# Fitting a nanobody to a helical patch of beta-lactamase

The target, a Campylobacterota beta-lactamase, offers a helical surface where leucines and a tyrosine lie among lysines and acids. A binder must cover the greasy side chains without stranding the charged ones.

Target: METTMENANKAFNEERYDVSFAMFNALAKEGYTDAIYLVGRHYKEGYGVEADHEKAISIWKRASKRGSLDAQYALLEITQTTTQCCKG

Starting nanobody: QVQLQESGGGLVQAGGSLRLSCAASGTILSTAWVGWYRQAPGKERELVASIIGNDLTIYADSVKGRFTISRDNAKNTVYLQMNSLKPEDTAVYYCAVLILTSPTTRERKDYWGQGTQVTVSS

Computed backbone of the complex, before any changes:
């Protein structure tokens, strides 16, 4: 199976996470910003790799620098989840 | 109604400094992703710097060490201090605010300023 964003997404949607993790890592090295974001998803959720939230954040910072809005929203979500709500 | 008011752009010689401001109304910046993007003619828009929460900052590699993003929560305003400016920093700079709606819907909303021109002469 050729390593493309389409095939990596197919493997991900079929829950073949060892395949999708390998493909997205290769695509991330080629500079595909969406692939960088999705490697972060694999680390966040433990898809095909041991979950590592600090690594996911580090990877999403890199995707954000490249203009990934998905990564920026992922970072926003983590920040809001760990931040206390406004106190009365 | 979210509104963003950008200011602080202009013409400056290489090596100089500018401070951009983005004042917001209709949203609270301390709980948002707030960032500066720039776009030069014929190029894609790129992230320059962003701030999320109290201490999570992100800088493009091309500006790291020269630009500093900061936030004044009392004024609901985000600043971009740009030092050691280079001609390649010439662009229109946009303030952007990204929010997630309530925890239950998680709908994405993004707001953009009109842009402010920064021109760095050699």
């Amino acid at each position: 199976m050729e390593t493309t964003m389409e095939n990596a997404n197919k493997a991900f949607n079929e829950e073949r996470y060892d395949v999708s993790f390998a493909m997205f890592n290769a695509l991330a090295k080629e500079g595909y910003t969406d692939a960088i974001y999705l490697v972060g998803r694999h680390y966040k959720e433990g898809y095909g790799v041991e979950a590592d939230h600090e690594k996911a954040i580090s990877i999403w910072k890199r995707a954000s620098k490249r203009g990934s809005l998905d990564a920026q929203y992922a970072l926003l979500e983590i920040t809001q989840t760990t931040t206390q709500c406004c106190k009365g | 109604q979210v509104q963003l008011q950008e200011s602080g752009g202009g013409l400056v010689q290489a090596g100089g400094s500018l401070r951009l401001s983005c004042a917001a109304s209709g949203t609270i910046l301390s709980t948002a992703w707030v960032g500066w993007y720039r776009q030069a003619p014929g190029k894609e828009r790129e992230l320059v710097a962003s701030i999320i929460g109290n201490d999570l900052t992100i800088y493009a590699d091309s500006v790291k060490g020269r630009f500093t993003i900061s936030r004044d929560n009392a004024k609901n305003t985000v600043y971009l201090q740009m030092n050691s400016l280079k001609p390649e920093d010439t662009a229109v700079y946009y303030c952007a605010v990204l929010i997630l709606t309530s925890p239950t819907t998680r709908e994405r909303k993004d707001y953009w300023g009109q842009g402010t021109q920064v021109t760095v002469s050699s």

All structures here are computed, and every verdict on binding comes from a predicted score for the interface, with nothing measured. Numbering is sequential along each chain, not an antibody scheme, and every change is in the binder.

Initially, the binder's CDR1 meets target Q72, L76 and Q80, CDR2 spans K61, K65, L75, L76 and T79, and CDR3 covers D70, Y73, L76 and E77.

## L100->V + R108->A

Problem: What do two smaller CDR3 side chains do?

Solution: The modelled interface deteriorates. L100 lies against target Y73, L76 and E77, while R108 pairs with D70 and leans on Y73. Shortening both may uncover Y73, but the mutant has no reliable pose.

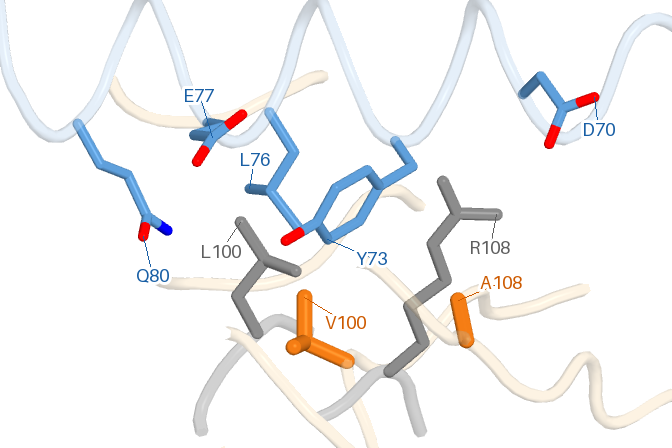
L100->V + R108->A beside target D70, Y73 and L76, with old side chains gray, new ones orange and target residues blue. The close-ups each come from a single predicted structure, whose polar contacts are dashed; some don't hold up in repeat predictions, and the text doesn't count them.

## L100->Y + R106->W + R108->V

Problem: How does CDR3 fare with two aromatics and a valine?

Solution: Predicted affinity falls, and placement is uncertain. The arginines that pair with target E77 and D70 are both removed, though the bulk at position 100 could also matter.

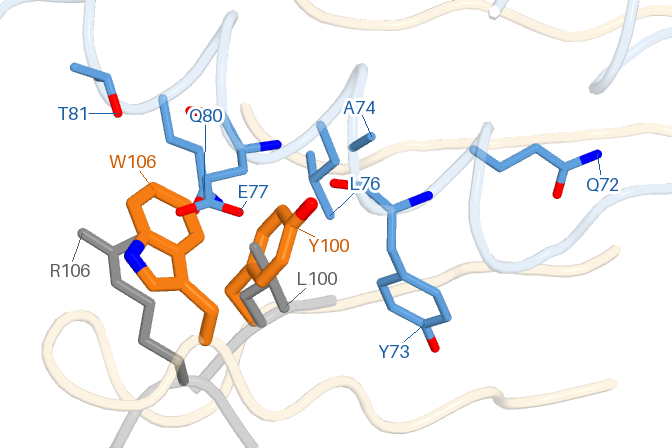
L100->Y + R106->W, overlaid on the earlier pose, near target Y73, L76 and E77.

## I58->V + Y59->S

Problem: What follows from trimming CDR2?

Solution: The mutant is inferior by the score. I58 rests on target K61 and K65, and Y59 grazes K65. Smaller residues may cover the lysine stems less well, though no dependable pose confirms this.

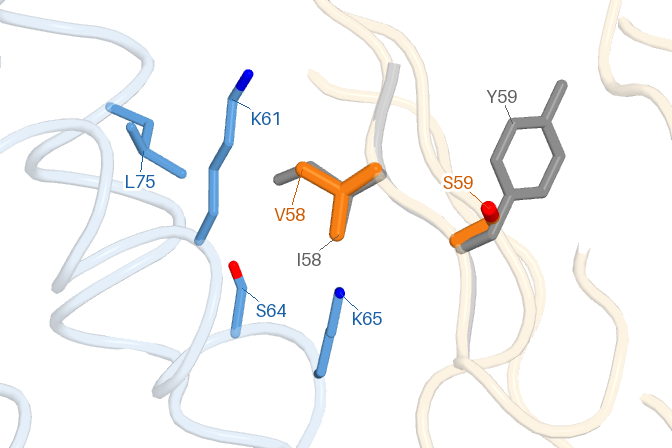
I58->V + Y59->S near target K61 and K65.

## L98->D + R108->P

Problem: How do an acid and a proline affect CDR3?

Solution: The pair is computed to be unfavorable, with no settled pose. Both original residues touch target Y73. Aspartate brings charge to a nonpolar contact, while proline gives up the D70 salt bridge and constrains the loop.

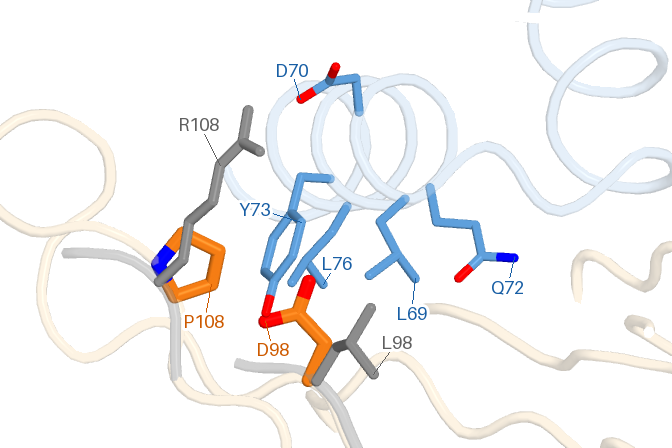
L98->D + R108->P, overlaid on the earlier pose, near target D70 and Y73.

## R108->V

Problem: What does this CDR3 valine do alone?

Solution: Predicted affinity falls, and the binder cannot be placed with confidence. Valine cannot pair with target D70 and is probably too short to replace arginine's contact with Y73.

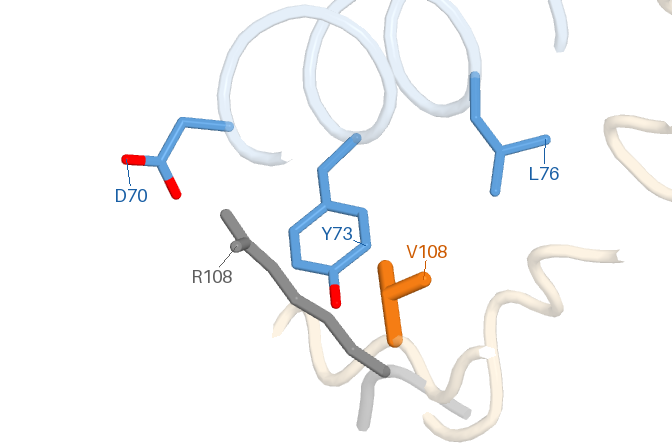
R108->V beside target D70 and Y73.

## L100->Y + K109->T

Problem: What happens with tyrosine and threonine in CDR3?

Solution: The modelled interface deteriorates, leaving the pose unresolved. Tyrosine may crowd leucine's place by target Y73 and L76. K109 bonds to Y73 through its backbone, so threonine's effect is unclear.

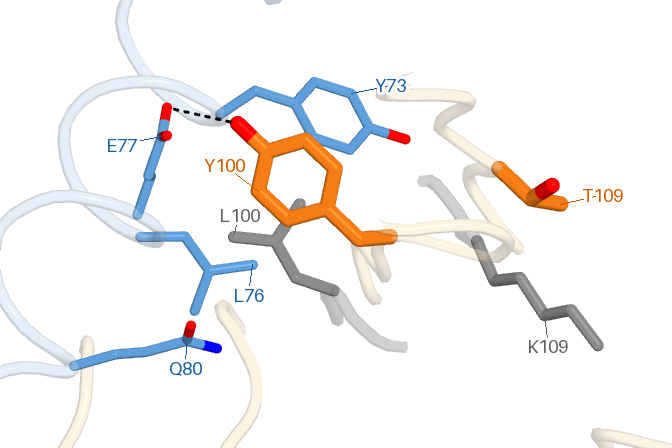
L100->Y + K109->T near target Y73, L76 and E77.

## A32->N + I99->L + R108->K

Problem: How do a polar CDR1 change and two conservative CDR3 changes combine?

Solution: They are inferior by the score and yield no trustworthy pose. A32 and I99 only brush the target. Lysine keeps the charge that faces target D70, yet that does not suffice in this combination.

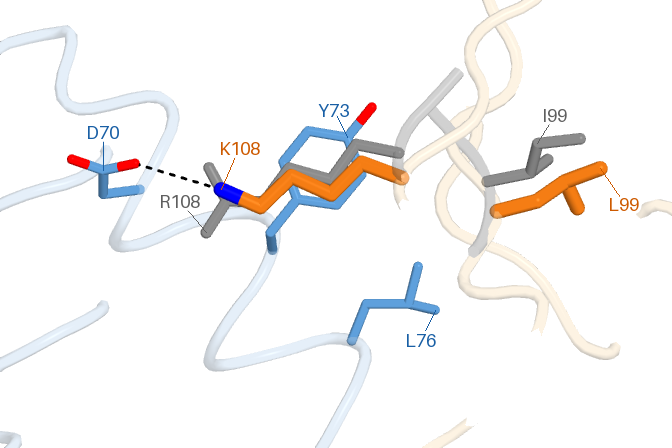
R108->K + I99->L near target D70, Y73 and L76.

## I58->M + L100->R + R106->G

Problem: What comes of moving a CDR3 arginine and putting methionine in CDR2?

Solution: Predicted affinity falls, and the docking is doubtful. Glycine forfeits the salt bridge to target E77, arginine brings charge beside L76, and methionine reshapes the contact with K61 and K65. Any could contribute.

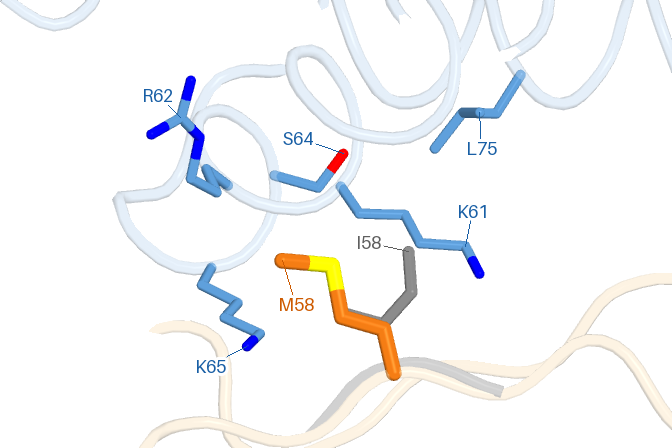
I58->M, overlaid on the earlier pose, near target K61 and K65.

## L100->N

Problem: What does a polar residue of similar size do here in CDR3?

Solution: This single change is computed to be unfavorable. No firm pose emerges, but leucine's neighbors, target Y73 and L76, suggest that the position needs a nonpolar side chain.

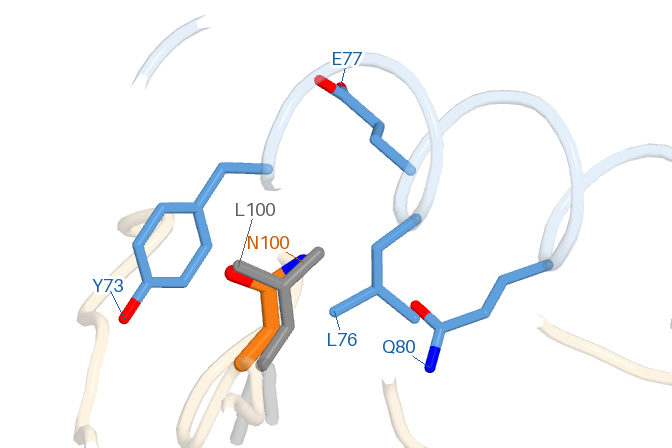
L100->N near target Y73, L76 and E77.

## T31->L

Problem: How does CDR1 respond to leucine?

Solution: The score is essentially level, and the pose uncertain. T31 bonds to target Q80 through its backbone, which may make the side chain secondary. The starting design remains the running best.

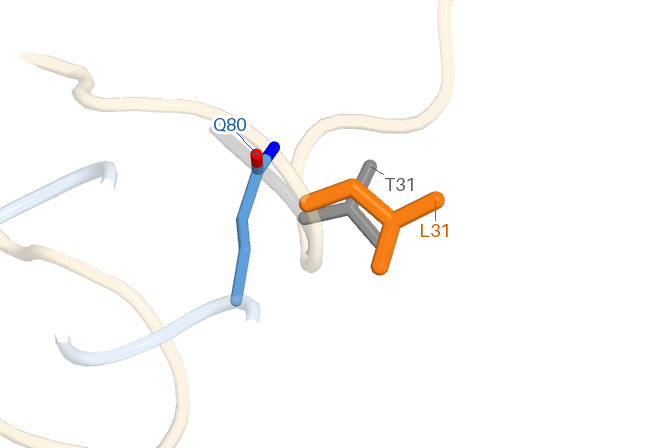
T31->L beside target Q80.

## W33->F

Problem: What does a smaller aromatic do in CDR1?

Solution: The modelled interface improves greatly, and this mutant becomes the running best. Like tryptophan, phenylalanine sits against target Q72 and L76, while binder L56 loses touch with L75. The smaller ring may seat more easily, but the contacts do not explain so large a gain.

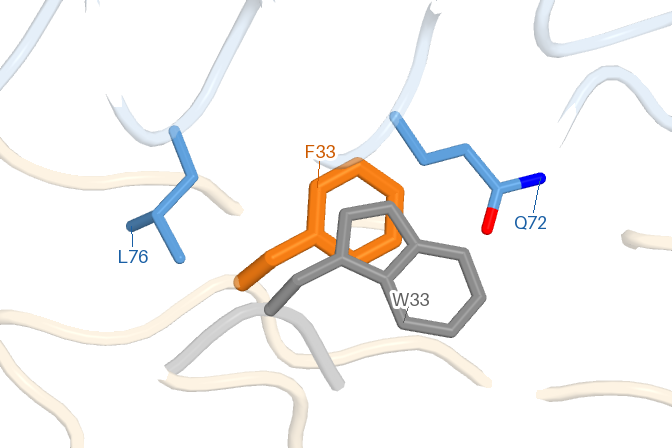
W33->F beside target Q72 and L76.

## L100->I + D110->Q

Problem: How do a leucine isomer and one fewer acid affect CDR3?

Solution: Predicted affinity rises, and both changes join the running best. I100 keeps target Y73, L76 and E77, Q110 grazes L69 as well as Y73, and binder L56 regains L75. Less negative charge near an acidic patch may help, but neither change is tested alone.

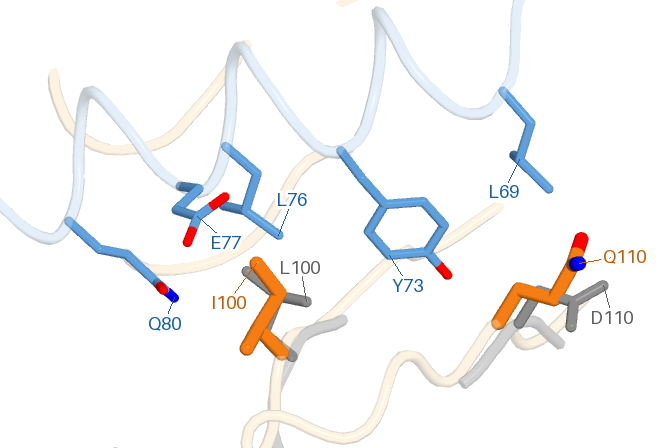
L100->I + D110->Q near target L69, Y73 and L76.

## N54->R + I58->D

Problem: What do two new charges do in CDR2?

Solution: The score hardly moves, so the running best stands. D58 retains target K61 and K65 and forms a salt bridge with K65, as binder D61 loses its own. Binder Y59 gains a backbone bond to K65, but R54 drops asparagine's contact with target K87. With other packing also shifting, gains and losses may cancel.

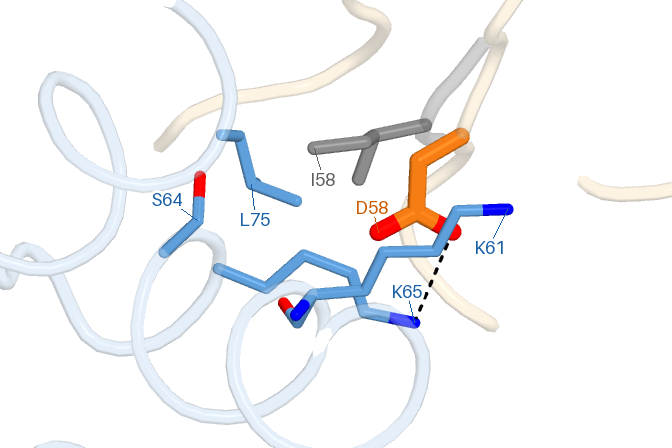
I58->D beside target K61 and K65.

## L98->I + I100->N

Problem: How do isoleucine and asparagine fare together in CDR3?

Solution: The modelled interface deteriorates sharply, with no credible pose. Asparagine again replaces a nonpolar contact with target Y73 and L76, and branching closer to the backbone at 98 may disturb the fit against Q72 and Y73.

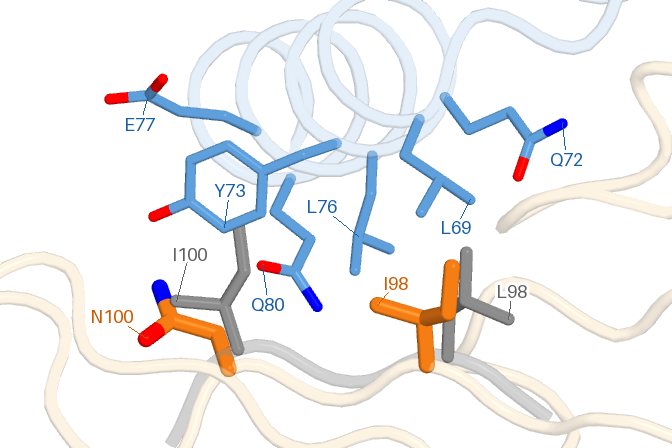
I100->N + L98->I near target Q72, Y73 and L76.

## L98->I + R106->N

Problem: What if that isoleucine accompanies asparagine at 106?

Solution: This mutant is far inferior by the score and cannot be docked reliably. Asparagine cannot keep the salt bridge to target E77. L98->I is common to both steep drops, making it suspect, though it is never isolated.

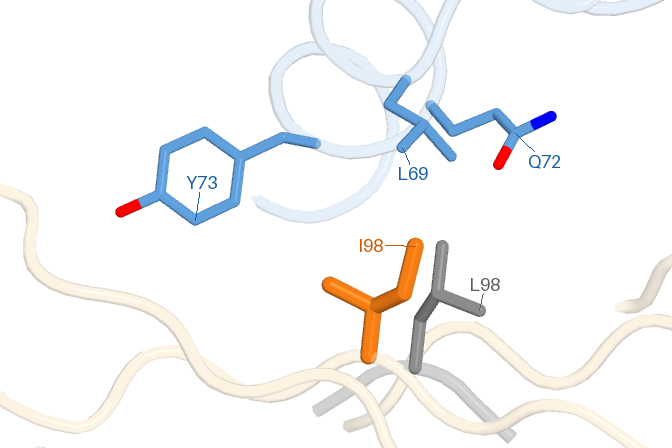
L98->I beside target L69, Q72 and Y73.

## T31->K + I52->V + N54->R

Problem: What do two bases and a valine do across CDR1 and CDR2?

Solution: The trio is computed to be favorable and enters the running best. K31 preserves the backbone bond to target Q80. Position 52 trades T79 for L75 while keeping L76, binder L56 leaves L75, and R54 gives up K87 without finding a lasting partner. Valine may nestle better against the leucines, but the credit is shared.

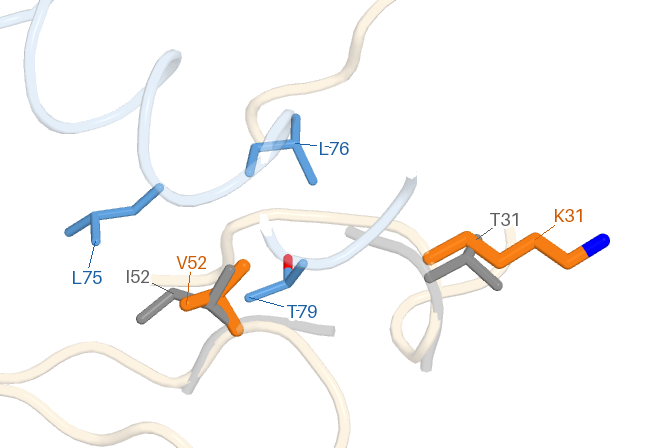
I52->V + T31->K, with target L75, L76 and T79.

## I58->D + R108->F

Problem: How does the CDR2 aspartate combine with a CDR3 aromatic?

Solution: The modelled interface improves, and both changes are kept. D58 again takes over the salt bridge to target K65 from binder D61. F108 gives up D70 but covers L69 and Y73, suggesting that a broad ring can stand in for arginine. Binder F33 shifts from L76 to L75, and binder K109 loses its backbone bond to Y73. Neither change's share is isolated.

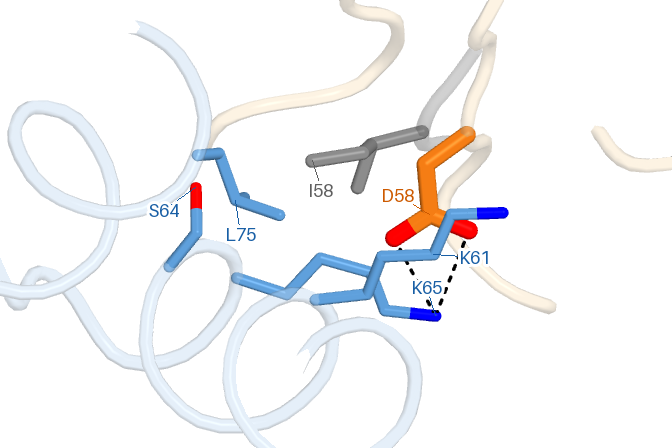
I58->D beside target K61 and K65.

## The resulting design

This mutant is the overall best, far superior to the start by the score and confidently posed. It carries T31->K + W33->F + I52->V + N54->R + I58->D + L100->I + R108->F + D110->Q.

Final nanobody: QVQLQESGGGLVQAGGSLRLSCAASGTILSKAFVGWYRQAPGKERELVASIVGRDLTDYADSVKGRFTISRDNAKNTVYLQMNSLKPEDTAVYYCAVLIITSPTTREFKQYWGQGTQVTVSS

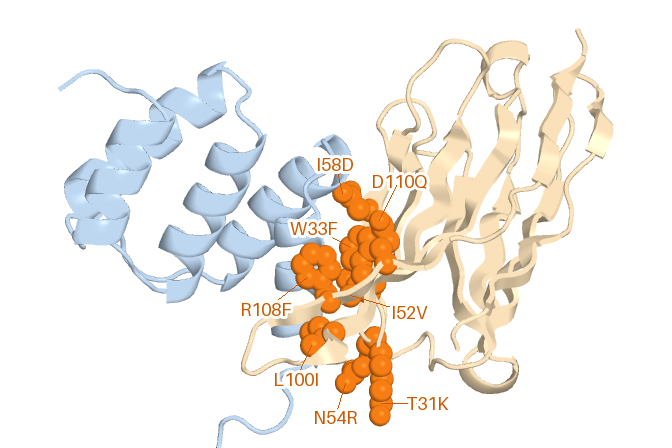
The final complex, with the target pale blue, the binder pale orange and changed side chains as orange spheres.

## What this target wants

The predictions favor nonpolar cover for target L69, Y73, L75 and L76, supplied by binder F33, V52, L98, I100 and F108. Phenylalanine in place of tryptophan at 33 is the clearest single gain.

Around that core, the favored design pairs binder R106 with target E77 and binder D58 with target K65, and hydrogen-bonds binder Y37 to target Q72. Binder positions 31, 57 and 59 make backbone hydrogen bonds, to target Q80, K61 and K65 respectively. The D70 salt bridge appears dispensable with phenylalanine at 108.

The predictions argue against asparagine at 100 and valine at 108. Replacing L98 or R106 also looks risky, although that evidence comes only from combined changes.